Side-chain replacements in an antibody Fv against an archaeal zinc ribbon protein

The target is a zinc ribbon domain-containing protein from Nitrososphaerota.

Target sequence, possibly a single domain: MNTCKLCDNTVENKGKFCIYHNNALDNLNSSYVIWKNRVDYIEREQYLKTLLEISTTGTLIKQVIMDELGR

Starting Fv, numbered sequentially along each chain (H: marks heavy-chain residues, L: light-chain residues, and target residues have no prefix): VH: EVKLVESGGGLVQPGGSLRLSCATSGFTFSSYFMAWVRQPPGKALEWLAFINNNPDDPTTDYSASVKGRFTISRDNSQSILYLQMNTLRAEDSATYYCARRRRGTPGYQYWGQGTLVTVSA VL: QVLMTQTPLSLPVSLGDQASISCRSSQSLDPLQGPGFVEWYLQKPGQSPKLLIYKTSNRFSGVPDRFSGSGSGTDFTLKISRVEAEDLGVYYCFQLFGTTRTFGGGTKLEIK

All structures and outcomes are computed, not measured by experiment.

(1) H:Pro106→Tyr/H:Gly107→Leu is expected to leave the complex with the target essentially unchanged. In CDR-H3, the tyrosine trades proline's slight contact with Asp40 for packing against Val39, while position 107 loses its backbone hydrogen bond to Asp40. Gain and loss may cancel, and the starting design stays.

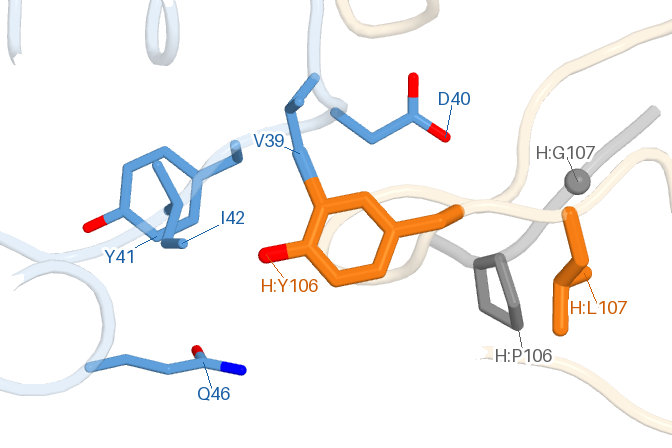
H:Pro106→Tyr/H:Gly107→Leu near Val39, Asp40 and Tyr41, with old side chains gray, new ones orange and target residues blue. The close-ups each come from a single predicted structure, whose polar contacts are dashed; only those that persist from model to model count as bonds in the text.

(2) In this binder, H:Phe33→Gln/L:Pro31→Phe/L:Phe37→Leu sharply reduces predicted binding. Originally, H:Phe33 in CDR-H1 lies against Asn37 and Arg38, while in CDR-L1, L:Pro31 meets Ile54, Thr56 and Thr57, and L:Phe37 meets Thr50. The candidate cannot be placed reliably on the target, so its contacts are unknown, and it is discarded.

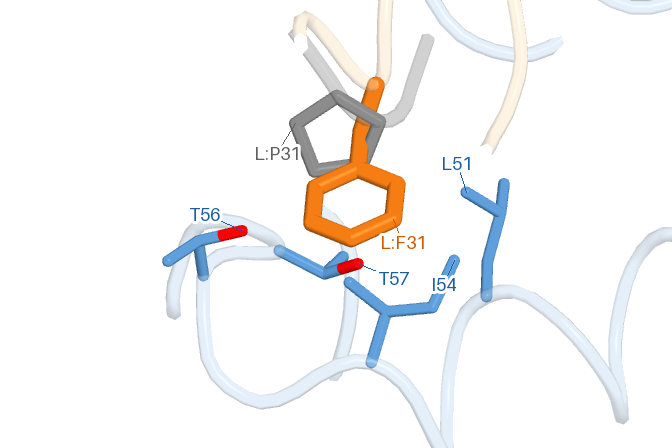
L:Pro31→Phe, overlaid on the earlier design's pose, near Ile54, Thr56 and Thr57.

(3) With H:Arg102→Gly/L:Phe37→Tyr installed, the Fv is predicted to be a superior binder. Position 102 only grazes Asp40 before and after, and the tyrosine touches Thr50 less than the phenylalanine did. Elsewhere, H:Phe33 gains Tyr41 and H:Pro106 settles against Asp40. Glycine may let CDR-H3 fit more closely, though neither replacement is tested alone. Both are carried forward.

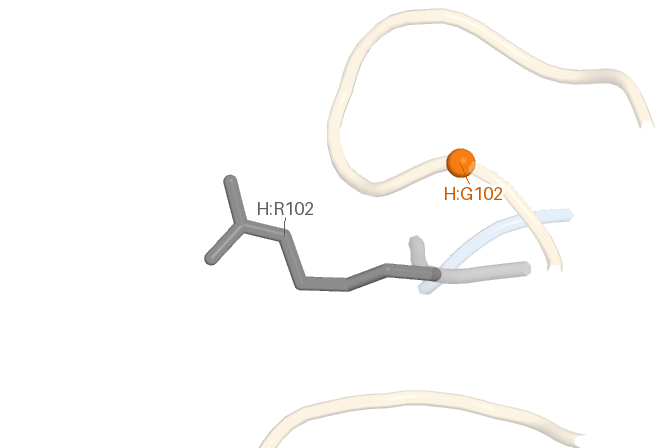
H:Arg102→Gly, with the old binder overlaid on the new pose and no target residue near enough to draw.

(4) For H:Phe33→Leu/L:Leu32→Tyr/L:Gln33→Met, the predicted verdict is worsened binding. H:Leu33 rests against Asp40 in place of Asn37, Arg38 and Tyr41. L:Tyr32 keeps the backbone hydrogen bond to Ser31 but loses the one to Trp35, along with leucine's packing against Asn27, Ser31 and Leu51. L:Met33 reaches Ile34, apparently too little compensation, and the candidate is dropped.

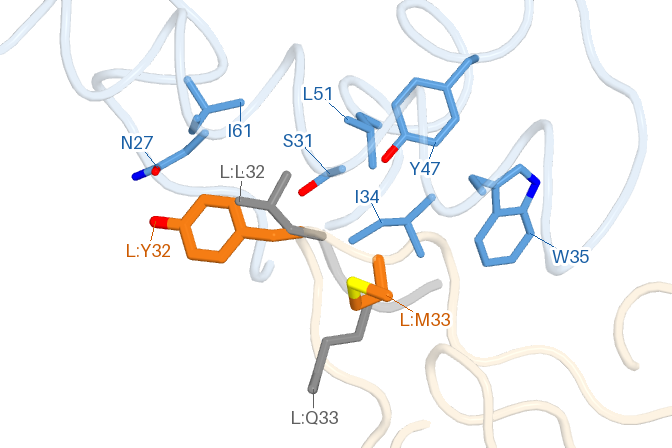
L:Leu32→Tyr/L:Gln33→Met near Asn27, Ser31, Ile34, Trp35 and Leu51.

(5) As a variant of the best design so far, H:Phe33→Tyr/H:Arg101→Glu is a weaker predicted binder. The tyrosine hydrogen-bonds to the Lys36 backbone and contacts Asn37 and Asp40, giving up Arg38 and Tyr41. Glutamate abolishes the salt bridge from H:Arg101 to Asp40 and puts like charges near each other, a plausible cost. Neither is kept.

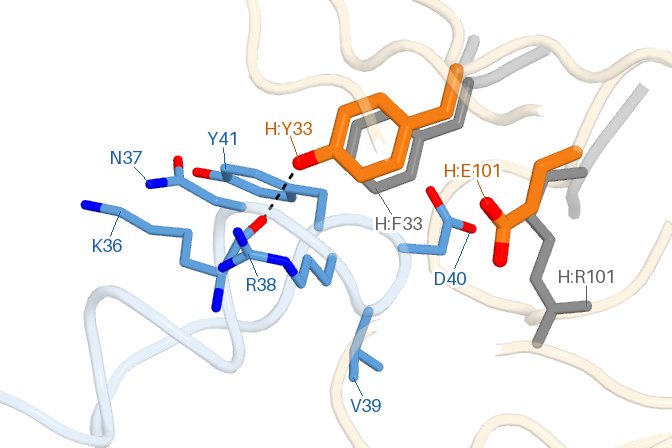
H:Phe33→Tyr/H:Arg101→Glu beside the target stretch from Lys36 to Tyr41.

(6) H:Asn53→Ser/H:Thr105→Ser/L:Thr99→Asn should leave the modelled complex about as strong as before. The serines shed only marginal contacts, with Tyr41 and Asp40 respectively. In CDR-L3, L:Asn99 loosens against Arg38, but L:Arg101 gains a hydrogen bond to that residue's backbone and L:Leu96 meets Val39. These exchanges seem to balance, and the best design so far stands.

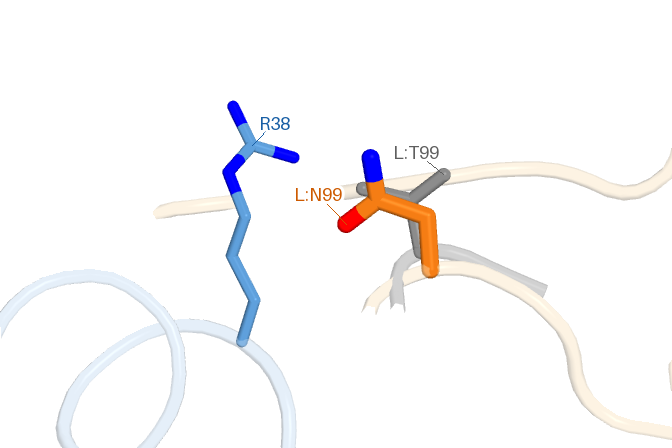
L:Thr99→Asn beside Arg38.

(7) In this binder, H:Pro55→Val/L:Gln33→Asp/L:Thr99→Asn does not appreciably alter predicted binding. H:Val55, like the proline, makes no lasting contact, and L:Asp33 only brushes Trp35. L:Asn99 again loosens against Arg38, with the same neighboring gains, while H:Phe33 loses Arg38. The replaced side chains appear peripheral, and the candidate is not adopted.

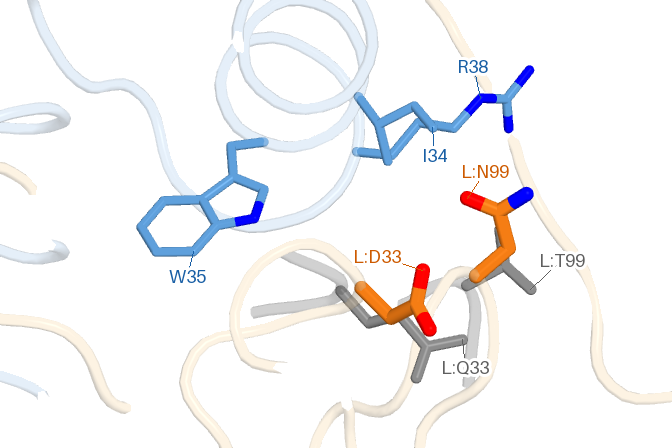
L:Gln33→Asp/L:Thr99→Asn near Ile34, Trp35 and Arg38.

(8) With H:Phe33→Leu/H:Gly104→Leu/H:Pro106→Arg installed, the Fv is expected to be an inferior binder. H:Leu33 merely skims Val39, Asp40 and Tyr41, perhaps because it lacks the ring's broad face. H:Leu104 reaches Ile42, but H:Arg106 loses proline's contact with Asp40 and forms no salt bridge despite its charge. The candidate is set aside.

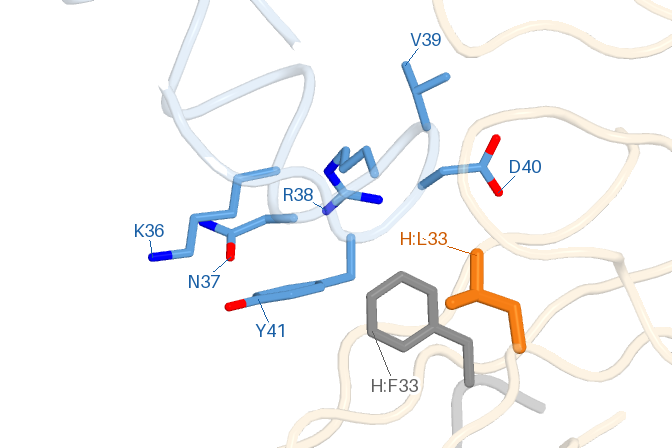
H:Phe33→Leu beside the target stretch from Lys36 to Tyr41.

(9) The computed verdict on L:Gln33→Leu/L:Phe97→Asn/L:Thr99→Asn is improved binding. L:Leu33 lightly touches the hydrophobic Ile34 and Trp35, position 97 remains out of contact, and L:Asn99 retains the packing against Arg38. L:Leu32 gains Ile61, L:Leu96 gains Val39, and L:Arg101 bonds to the Arg38 backbone. Those gains also appear in candidate 7, so the contacts do not fully explain the difference. All three replacements are carried forward.

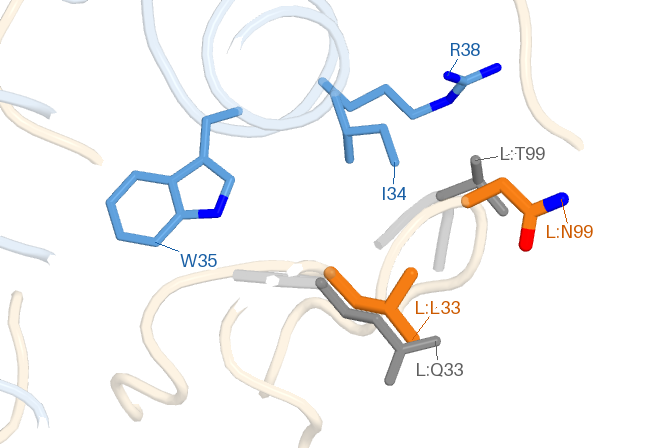
L:Gln33→Leu/L:Thr99→Asn near Ile34, Trp35 and Arg38.

(10) Relative to the new best design, H:Phe50→Leu/L:Leu96→Trp is a weaker binder in the prediction. H:Leu50 in CDR-H2 still meets Arg38, and the tryptophan adds Trp35 to its Val39 contact. However, framework residue H:Asp61 no longer packs against Arg38, and backbone hydrogen bonds from H:Gly104 to Asp40 and L:Pro31 to Trp35 disappear. The altered bulk may disturb the fit, and the pair is rejected.

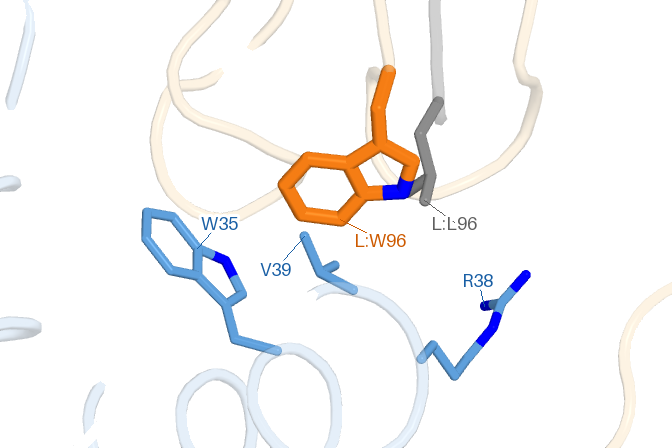
L:Leu96→Trp near Trp35, Arg38 and Val39.

(11) H:Arg103→Lys/L:Gly98→Phe/L:Asn99→Ser is expected to weaken the complex. The lysine loses arginine's light contacts with Asp40 and Tyr41. The new ring lies against Ile34 and Arg38, but the shorter serine lets go of Arg38, and the backbone bonds lost in candidate 10 vanish again. Added packing seems not to repay these losses, and nothing is retained.

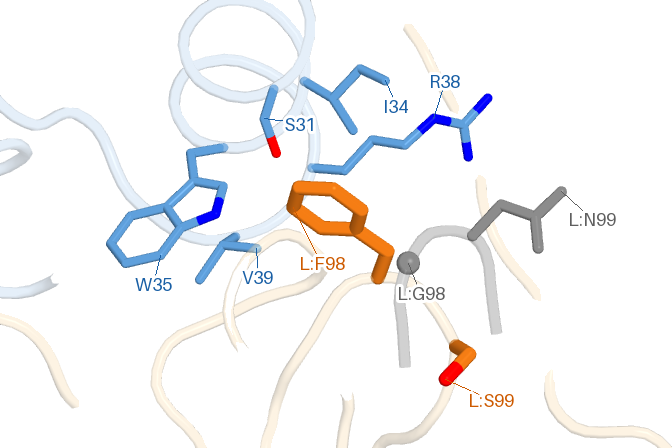
L:Gly98→Phe/L:Asn99→Ser near Ile34, Trp35 and Arg38.

(12) In this binder, H:Thr105→His/L:Gly34→Leu reduces computed binding. Histidine stays at the fringe of Asp40, as threonine did. Leucine presses against Trp35 and Val39, which glycine only approached, but L:Pro31 loses Ile54 and its backbone bond to Trp35. A side chain here may displace CDR-L1, and the candidate is dropped.

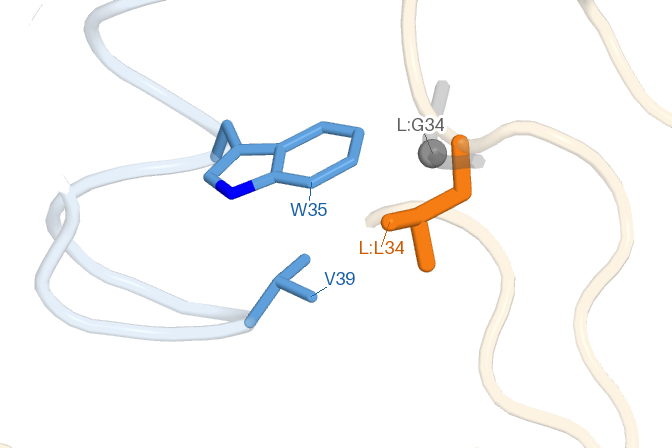
L:Gly34→Leu beside Trp35 and Val39.

(13) With H:Phe33→Gln/L:Leu32→Phe/L:Leu33→Ile installed, the Fv is predicted to be a far inferior binder. Glutamine exchanges packing against Asn37 and Asp40 for a hydrogen bond to the Val39 backbone. L:Phe32 loses Ile61 and the backbone bond to Ser31, while L:Ile33 moves onto Ser31. The whole pose shifts, suggesting that the original side chains help position the Fv. The candidate is discarded.

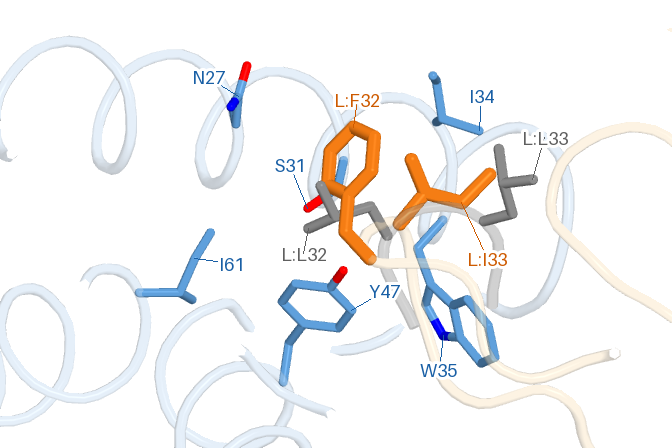
L:Leu32→Phe/L:Leu33→Ile near Ser31, Ile34, Trp35 and Ile61.

(14) For H:Thr105→Lys/L:Pro31→Ile, the modelled verdict is worsened binding. Lysine loses threonine's faint contact with Asp40. Isoleucine gives up proline's packing against Ile54 and Thr56 and its backbone bond to Trp35, and neighboring L:Leu32 loses Ile61 and its bond to Ser31. Proline's rigid ring may hold this loop in shape. Neither replacement is kept.

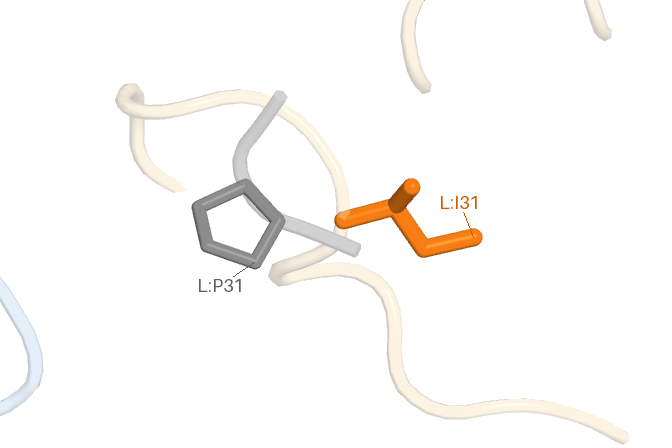
L:Pro31→Ile, with the old binder overlaid on the new pose and no target residue near enough to draw.

(15) As a variant of the best design so far, H:Phe50→Leu/H:Thr59→Ile/H:Arg101→Gly is a much weaker predicted binder. H:Ile59 adds Asn37 to its Arg38 contact, but H:Leu50 scarcely reaches Arg38 and H:Asp61 no longer packs there. H:Arg101 only grazed Val39 in this background, yet glycine removes a charge able to pair with Asp40. New CDR-H3 backbone bonds to Asp40 and Tyr41 apparently cannot compensate, and the candidate is rejected.

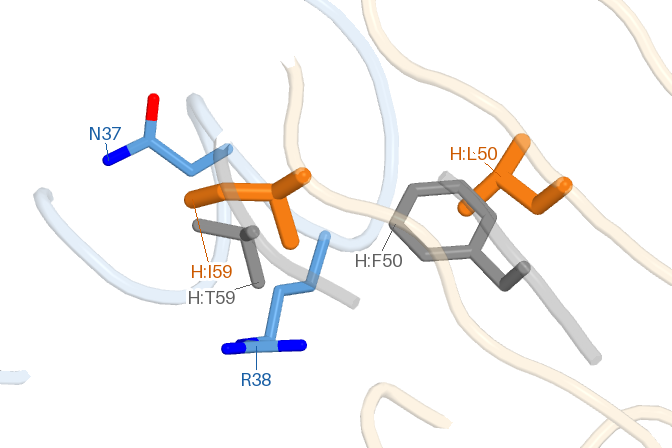
H:Phe50→Leu/H:Thr59→Ile beside Asn37 and Arg38.

(16) H:Asn53→Tyr/H:Asp56→Asn/H:Thr105→Ser is expected to strengthen the complex. Where asparagine made no lasting contact, H:Tyr53 hydrogen-bonds to the Lys36 backbone and lies against Tyr41. H:Asn56 and H:Ser105 stay clear of the target, while H:Arg101 regains its salt bridge to Asp40. The tyrosine's reach offers a plausible explanation, though it is not tested alone. All three are carried forward.

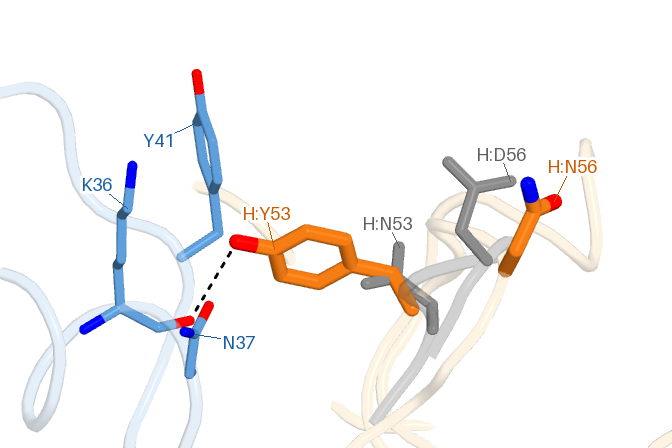
H:Asn53→Tyr/H:Asp56→Asn near Lys36, Asn37 and Tyr41.

The best design overall combines candidates 3, 9 and 16. It is predicted to bind far better than the starting Fv, with moderate confidence in the modelled interface.

Final sequence: VH: EVKLVESGGGLVQPGGSLRLSCATSGFTFSSYFMAWVRQPPGKALEWLAFINYNPNDPTTDYSASVKGRFTISRDNSQSILYLQMNTLRAEDSATYYCARRGRGSPGYQYWGQGTLVTVSA VL: QVLMTQTPLSLPVSLGDQASISCRSSQSLDPLLGPGYVEWYLQKPGQSPKLLIYKTSNRFSGVPDRFSGSGSGTDFTLKISRVEAEDLGVYYCFQLNGNTRTFGGGTKLEIK

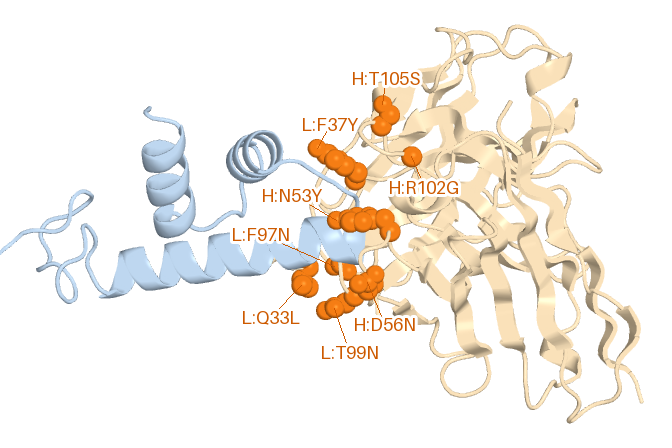
The whole final complex, with the target pale blue, the binder pale orange and side chains that differ from the start as orange spheres.

The predictions favor a binder that grips the target from Trp35 to Tyr41, where a helix gives way to a loop. Arg38 suits the aromatic H:Phe33 and H:Phe50 together with the acidic H:Asp61, while Asp40 suits the basic H:Arg101. H:Asn52 and H:Tyr53 hydrogen-bond to the backbone of Asn37 and Lys36, respectively. On the light chain, the compact, nonpolar L:Pro31, L:Leu32, L:Leu33 and L:Leu96 cover Ile54, Ile61, Ile34 and Val39, with backbone bonds from CDR-L1 to Ser31 and Trp35.

The predictions disfavor replacing H:Phe33, H:Phe50, H:Arg101 or L:Pro31, placing aromatic rings at L:Leu32, and adding bulk at L:Gly34, L:Leu96 or L:Gly98. Because replacements always come in groups, each assignment remains an inference. Extra packing tends not to help when existing backbone hydrogen bonds are lost along with it.